Designing a minibinder against ribosomal protein uL23

A tyrosine on the N-terminal strand of uL23, a protein of the large ribosomal subunit, is the landmark of this site: both a strand and a helix of the 92-residue starting binder rest against it.

Target: MKKVAKTISYEGTQLKPIVTEKAVMMIERDNTLTFQTSMKKSKEEIKKEVEEIFEIQIKEIRTLIKNNKKYAYIKLKGDVLAIDIATKLGLM

Starting binder: GLPIVVRIAKPGEDIKKVAEKAYEEAERKGYDEPIVVVPRPKDENGKFEIIILFAEGVDEKEVNRIRREGIAFLAIMPDDPEKFAEFARSLQ

Computed backbone of the complex, before any changes:
């Protein structure tokens, strides 16, 4: 007889980090990370997921749809540096 | 620390069944309250899934940490077998 166990699950989509020359400048100049996200996710959903994943507070999030791809520009509050997060992720 | 068992699911596998099998294996090995983590890597659309199966007495702070780290890894890190092996070790 199997022990009773609890289950949690999560279904998600890629947060592809963008490391173009411009995106790197935004990390350094604007404290801003750039991700390509699912077209189906709202600005608020992206904000909630990123804040939970990295345990950070987002100052501002902007999204842009280009060529059927959605991008999120995530500006962090000044007590958390985007460069530190990028470094931890192996982007820089 | 807590006994954490990680099994990476293959495409098409039922992650719940993988988790249940791994939980039974952990019990056979003598783990009293194992935490079983089954990530399924991103598909071609960037969609991933993760399930965590754990006993009712397990500290939910640890489960939430594993969930956050698993989601971050699945959403952001590239699909590289060596990186998946490193991730599995880091949880354990």
């Amino acid at each position: 007889m199997k022990k009773v166990a609890k289950t949690i699950s999560y279904e998600g989509t890629q947060l592809k980090p963008i490391v173009t020359e411009k995106a790197v400048m935004m990390i350094e100049r604007d404290n801003t990370l750039t991700f390509q996200t699912s077209m189906k996710k709202s600005k608020e959903e992206i904000k909630k997921e990123v804040e939970e994943i990295f345990e950070i507070q987002i100052k501002e999030i902007r999204t842009l749809i280009k060529n059927n791809k959605k991008y999120a520009y995530i500006k962090l509050k000044g007590d958390v540096l985007a460069i530190d997060i990028a470094t931890k992720l192996g982007l820089m | 620390g807590l006994p954490i068992v990680v099994r990476i699911a293959k495409p098409g596998e039922d992650i719940k069944k993988v988790a249940e099998k791994a939980y039974e294996e952990a019990e056979r090995k003598g783990y009293d309250e194992p935490i079983v983590v089954v990530p399924r890597p991103k598909d071609e659309n960037g969609k991933f899934e993760i399930i965590i199966l754990f006993a009712e007495g397990v500290d939910e702070k640890e489960v939430n940490r594993i969930r956050r780290e698993g989601i971050a890894f699945l959403a952001i890190m590239p699909d590289d077998p060596e990186k998946f092996a490193e991730f599995a070790r880091s949880l354990q």

The binder's third strand pairs with the target strand from Lys6 to Gly12, which includes that tyrosine, Tyr10. Its second helix reaches a hydrophobic patch around target Ile53, Phe54 and Leu89. Every structure and effect on binding described here comes from computation, with nothing measured. Each trial modifies the reference, meaning the best design so far, and residues are the binder's unless marked as the target's.

Trial 1. Phe54 to Thr with Ala75 to Gly is predicted to underperform the reference badly. Phe54 pairs with the backbone of target Lys6 and covers target Ile8, while Ala75 hydrogen-bonds to the backbone of target Leu15. The variant has no reliable placement. Lost aromatic packing or a floppier helix could be responsible, and this trial cannot separate them.

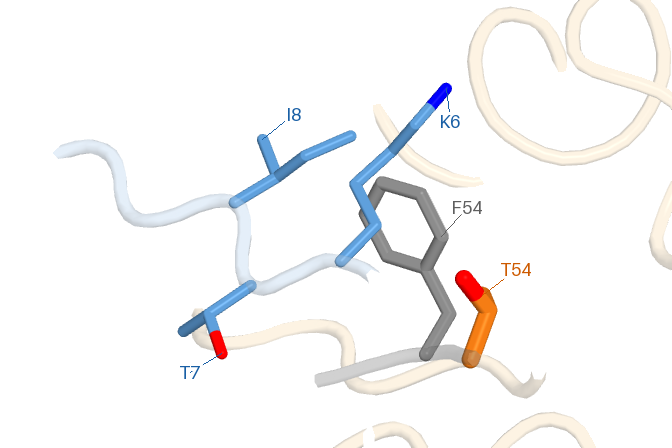
Phe54 to Thr beside target Lys6, Thr7 and Ile8, with the old side chain gray, the new one orange and target residues blue. The close-ups each come from a single predicted structure, whose polar contacts are dashed; only those that persist from model to model count as bonds in the text.

Trial 2. For Phe48 to Trp, predicted binding goes down. Phe48, on the pairing strand, lies against target Tyr10, Gly12 and Thr13, whereas tryptophan only grazes target Ile8 and Ser9. The binder shifts and its neighboring loop loses target Gln14, suggesting that the larger ring does not fit.

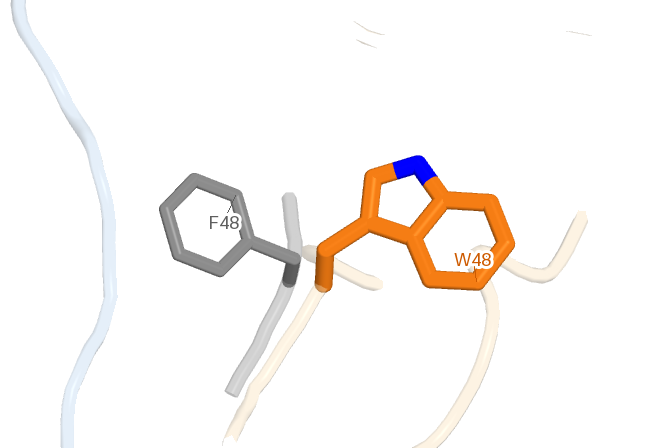
Phe48 to Trp, with the old binder laid onto the new pose and no target residue close enough to draw.

Trial 3. If Arg67 to Leu is tested, it is expected to come out behind the reference. From the second helix, arginine touches target Ile8 and forms a salt bridge with target Glu52. Leucine keeps only the packing, and the pose moves, so the long, charged side chain may help position the helix.

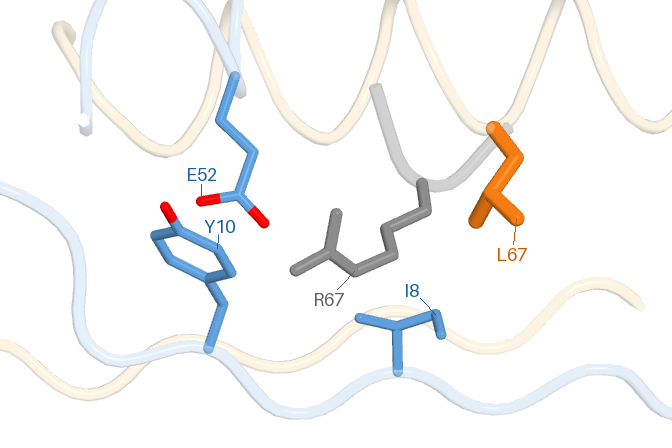
Arg67 to Leu near target Ile8, Tyr10 and Glu52.

Trial 4. Gly46 to Tyr is expected to lower affinity sharply. This loop glycine makes a backbone hydrogen bond with target Gln14, and with tyrosine no convincing complex emerges. The turn probably needs glycine's small size or its access to unusual backbone angles.

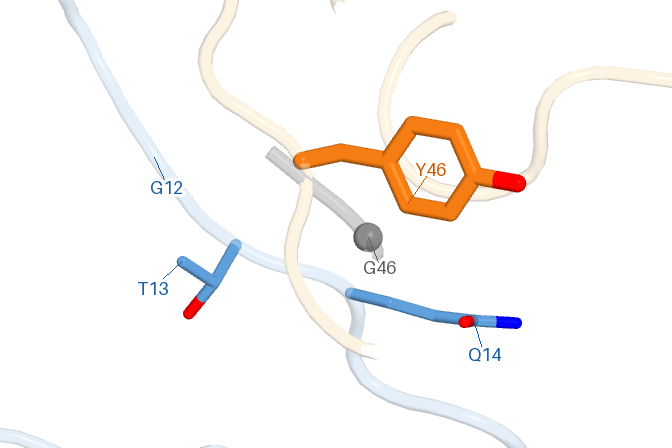
Gly46 to Tyr, overlaid on the earlier pose, with target Gly12, Thr13 and Gln14.

Trial 5. Glu49 to Asn makes the modelled binder bind far worse. Glu49 sits on the pairing strand against target Glu11, so removing its charge might seem helpful, yet the variant finds no dependable pose. The contacts do not explain this result.

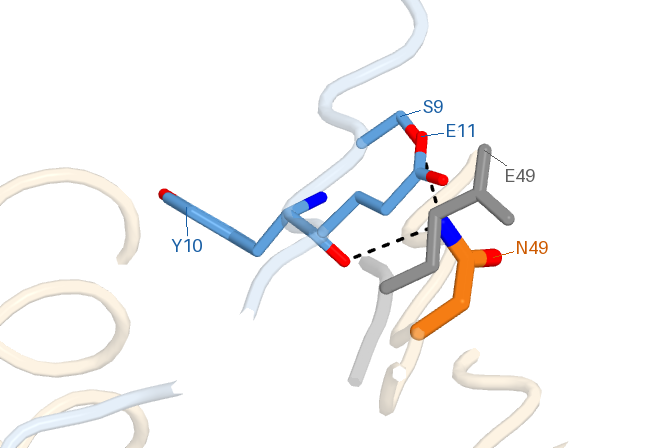
Glu49 to Asn opposite target Ser9, Tyr10 and Glu11.

Trial 6. With Lys47 to Glu and Phe48 to Asn in place, predicted engagement is far worse than the reference's. Lys47 only brushes target Gly12 and Thr13, while Phe48 packs against both and target Tyr10. No trustworthy pose remains. Losing the ring is a plausible cause, as is adding an acid near target Glu11.

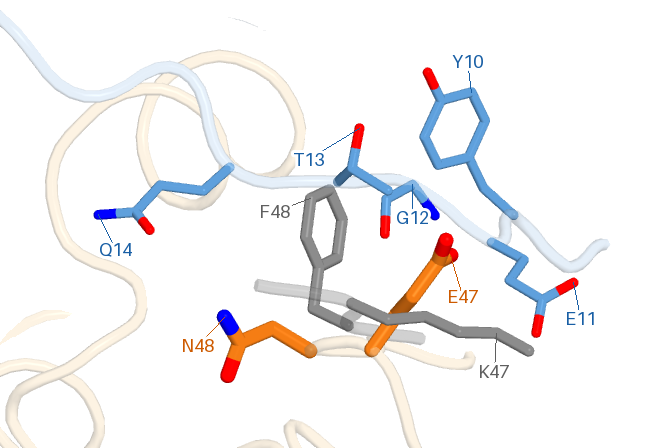
Lys47 to Glu and Phe48 to Asn, overlaid on the earlier pose, along target Tyr10 through Gln14.

Trial 7. Asp32 to Gln with Lys42 to Leu stands far below the reference in predicted binding. These loop residues flank the paired strands: Asp32 hydrogen-bonds to target Lys3, and Lys42 leans on target Gln14. The variant cannot be placed reliably. Both changes remove a charge, and either could be to blame.

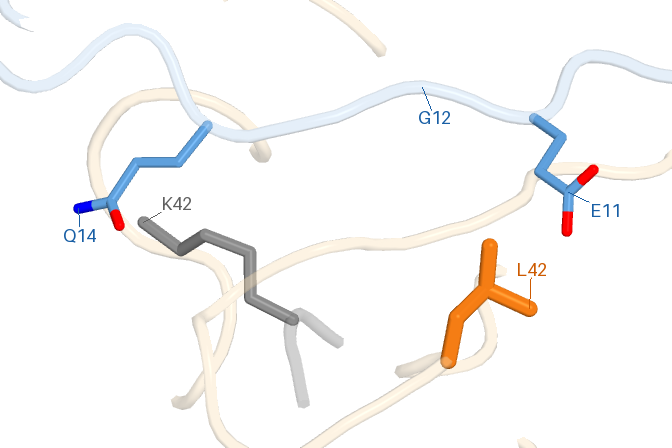
Lys42 to Leu, overlaid on the earlier pose, near target Glu11, Gly12 and Gln14.

Trial 8. For Ile52 to Lys with Arg67 to Leu, computed binding drops steeply. Ile52 both pairs with and packs against target Ile8, which Arg67 also touches, and no clear complex survives their replacement. Leu67 alone costs less in trial 3, so putting lysine's charge into this hydrophobic contact probably adds to the damage.

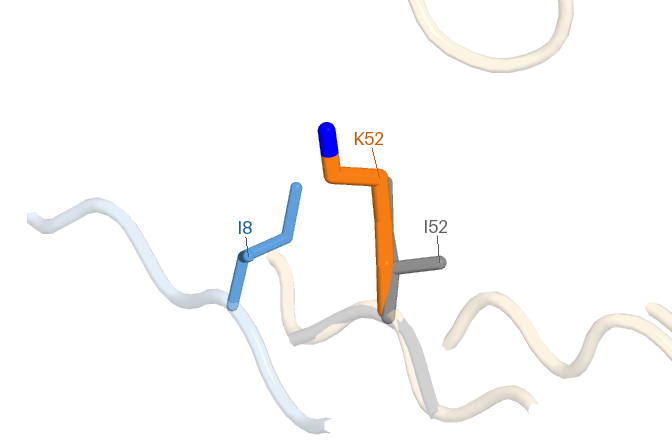
Ile52 to Lys, overlaid on the earlier pose, beside target Ile8.

Trial 9. If Ile50 to Met and Ile51 to Val are tested, the prediction puts them behind the reference. Met50 keeps the backbone bond to target Tyr10 but stops packing against it, and the shorter Val51 retains target Ser9 but loses target Thr7. Ile52 and Val63 also lose their packing with target Ile8. Backbone pairing apparently needs well-fitted side chains around it.

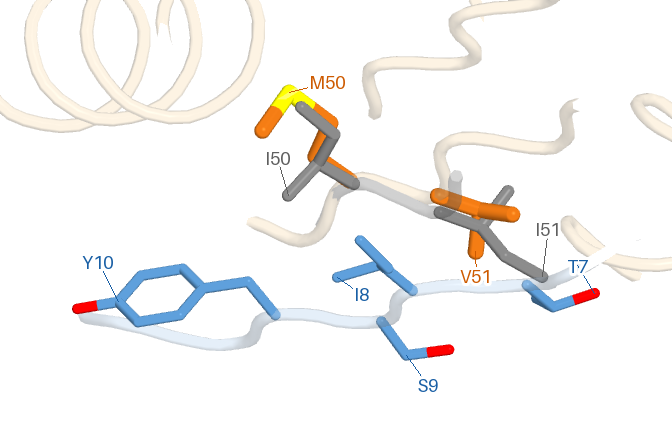
Ile50 to Met and Ile51 to Val along target Thr7 through Tyr10.

Trial 10. Glu49 to Asp with Leu53 to His is expected to leave affinity about intact. Asp49 still puts a negative charge beside target Glu11. His53 keeps leucine's contact with target Ala5 and trades packing against target Thr7 for hydrogen bonds to it and to the backbone of target Lys6. Those bonds may merely repay the cost of shedding water, or the changes may offset each other. Neither is kept.

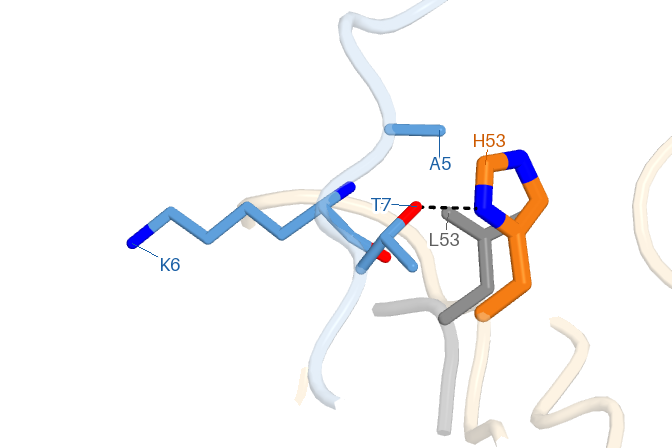
Leu53 to His beside target Ala5, Lys6 and Thr7.

Trial 11. Glu27 to Arg with Arg67 to Gly makes predicted binding much worse. Glu27, in the first helix, scarcely reaches target Lys3, whereas Arg67 engages target Ile8 and Glu52. The variant has no settled pose. Glycine removes that side chain and may loosen the helix, though a positive charge near target Lys3 could also hurt.

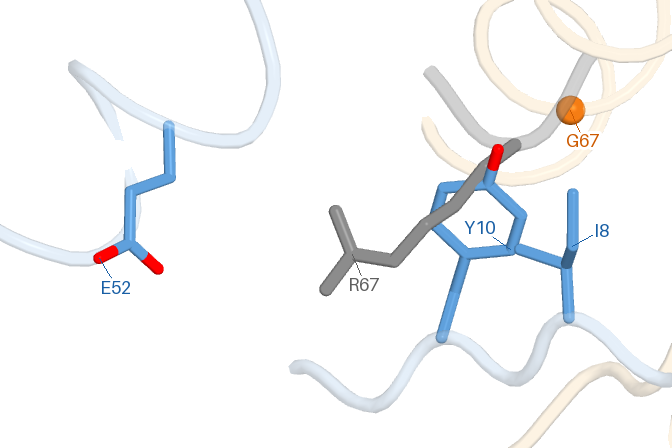
Arg67 to Gly near target Ile8, Tyr10 and Glu52.

Trial 12. With Lys47 to His and Ala72 to Ile in place, the target is predicted to be engaged better than by the reference. Both old side chains make only glancing contact. His47 now hydrogen-bonds to and rests against target Glu11, while Ile72 reaches from the helix onto target Ile53 and Phe54, a good chemical match. Either could supply the gain, and both enter the new reference.

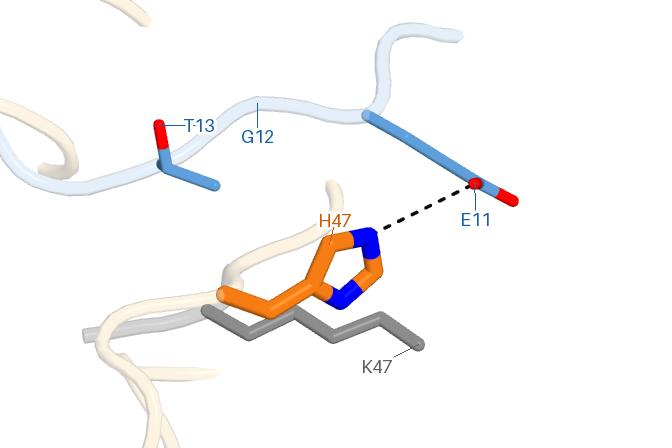
Lys47 to His near target Glu11, Gly12 and Thr13.

Trial 13. Phe48 to Trp, set against this updated reference, is predicted to underperform it. The ring again gives up its packing, now just skimming target Ser9 and Tyr10. As the binder slides, its loop loses target Gln14 and His47 stops packing against target Glu11. The repeat supports a poor fit for tryptophan itself.

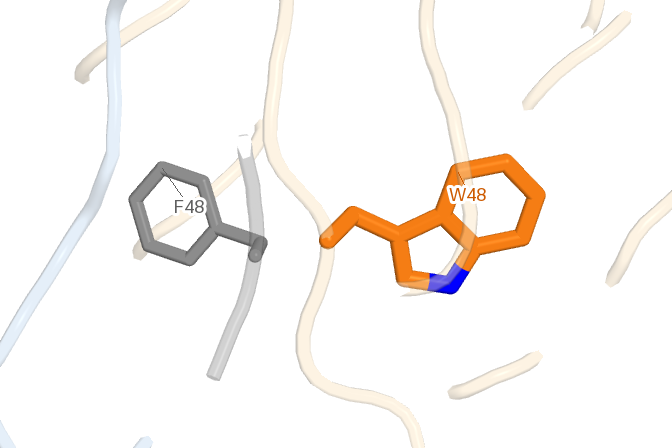
Phe48 to Trp, with the old binder superposed on the new pose and no target residue within drawing range.

Trial 14. For Gly70 to Leu, predicted binding goes up. Neither residue makes lasting contact with the target. Elsewhere, Ile76 exchanges target Phe54 for target Leu15, and binder Phe54 loses a contact with target Thr7. These shifts offer no clear explanation, but leucine favors helices far more than glycine does and may steady the second helix. Leu70 is carried forward.

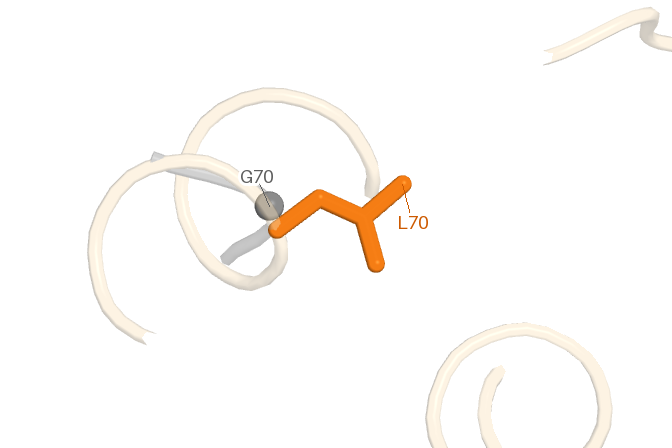
Gly70 to Leu, with no target residue near enough to show.

Trial 15. If Phe48 to Tyr and Glu56 to Phe are tested, they are expected to finish far behind the reference. Tyrosine adds a hydroxyl to the ring lying against target Tyr10, Gly12 and Thr13. Phenylalanine replaces a loop acid that pairs with target Val4 and touches the positively charged target Lys6. With no credible pose, the two effects cannot be untangled.

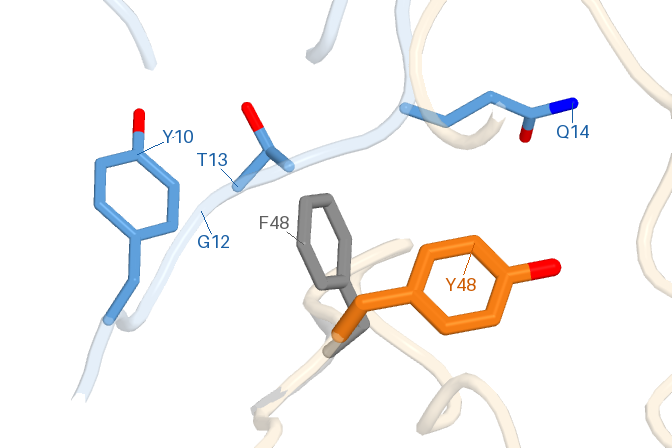
Phe48 to Tyr, overlaid on the earlier pose, with target Tyr10, Gly12, Thr13 and Gln14.

Trial 16. Ala75 to Ser with Ile76 to Pro is expected to lower affinity greatly. Ala75 bonds to the backbone of target Leu15, and Ile76 nestles among target Leu15, Pro17, Phe35 and Leu89. The variant docks nowhere convincingly. Proline could distort the helix end and underfill the patch, although serine may contribute too.

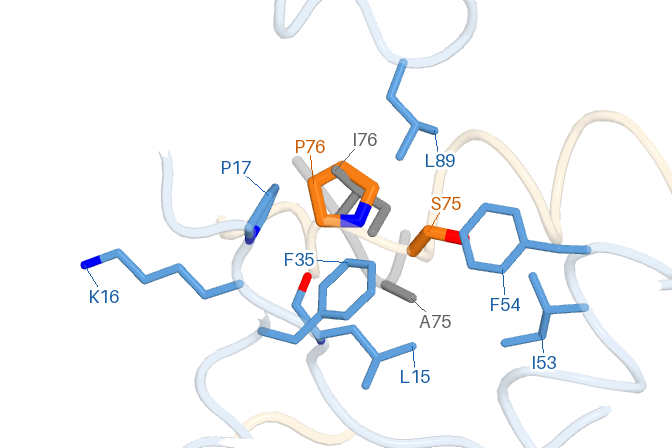
Ala75 to Ser and Ile76 to Pro, overlaid on the earlier pose, amid target residues including Leu15, Pro17, Phe35 and Leu89.

Trial 17. Lys42 to Arg with Phe54 to Tyr makes the binder far weaker in the prediction. Lys42 contacts target Gln14, and binder Phe54 covers target Lys6 and Ile8. Both changes are conservative, yet no reliable complex forms. There may be little room for either the added hydroxyl or arginine's broader tip.

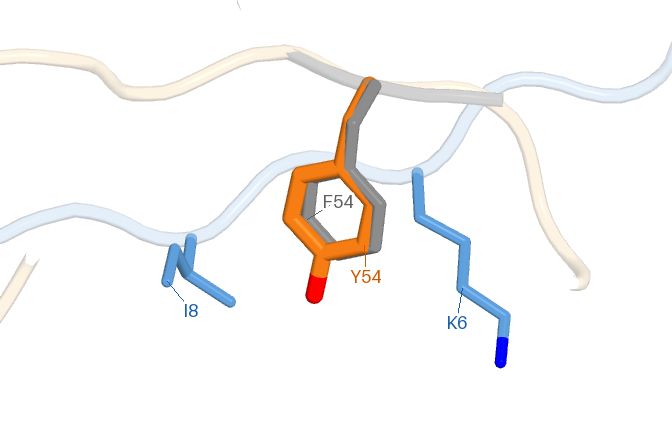
Phe54 to Tyr, overlaid on the earlier pose, beside target Lys6 and Ile8.

Trial 18. With Phe48 to Leu and Phe54 to Trp in place, modelled engagement is far worse than the reference's. Leu48 has no stable target contact, and Trp54 pairs with target Val4 instead of Lys6. Ile50 and Ile52 likewise move to target Ile8 and Lys6. The strand has slipped by two residues, suggesting that one or both phenylalanines help set its register.

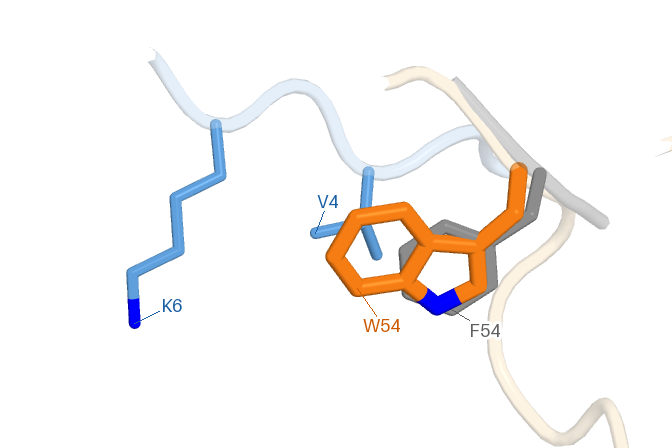
Phe54 to Trp, with the old binder laid onto the new pose, near target Val4 and Lys6.

Trial 19. His47 to Ser with Glu49 to Ile is predicted to outperform the reference. Serine keeps the hydrogen bond to target Glu11, and isoleucine packs against that residue without repelling it. Asn45 gains contacts with target Ser38 and Lys40, while Ile51 loses target Ser9. Since neutral Asn49 fares badly in trial 5, charge removal alone seems insufficient, and isoleucine's branched, hydrophobic shape may matter. Neither change is isolated, and both are kept.

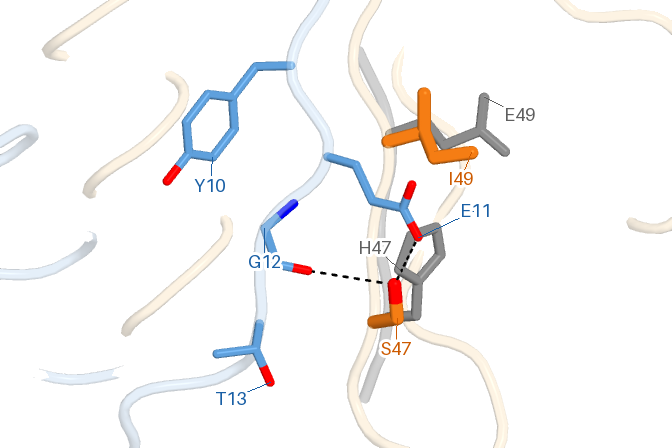
His47 to Ser and Glu49 to Ile along target Tyr10 through Thr13.

The best design comes from trial 19 and is predicted to bind far better than the start. Its net changes are Lys47 to Ser, Glu49 to Ile, Gly70 to Leu and Ala72 to Ile.

Final binder: GLPIVVRIAKPGEDIKKVAEKAYEEAERKGYDEPIVVVPRPKDENGSFIIIILFAEGVDEKEVNRIRRELIIFLAIMPDDPEKFAEFARSLQ

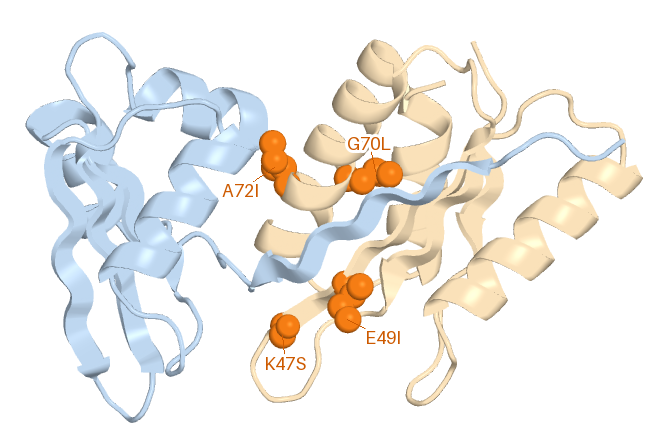
The final complex, with the target pale blue, the binder pale orange and side chains that differ from the start as orange spheres.

The predictions favor a binder strand held in register, with Phe48, Ile50, Ile52 and Phe54 pairing with target Gly12, Tyr10, Ile8 and Lys6 respectively. Beside target Glu11, they favor a neutral hydrogen-bonding residue at 47 combined with a branched hydrophobic one at 49, preceded by glycine at 46. On the helix, they favor arginine at 67, a helix former at 70, alanine at 75, and isoleucines at 71, 72 and 76 against the target's hydrophobic surface.

They disfavor tryptophan at 48, tyrosine at 46, asparagine at 49 and leucine at 67, each tried alone. With less certainty, because the changes come in pairs, they also argue against a charge at 52, proline at 76, and replacing Lys42 or either strand phenylalanine, even with a close relative.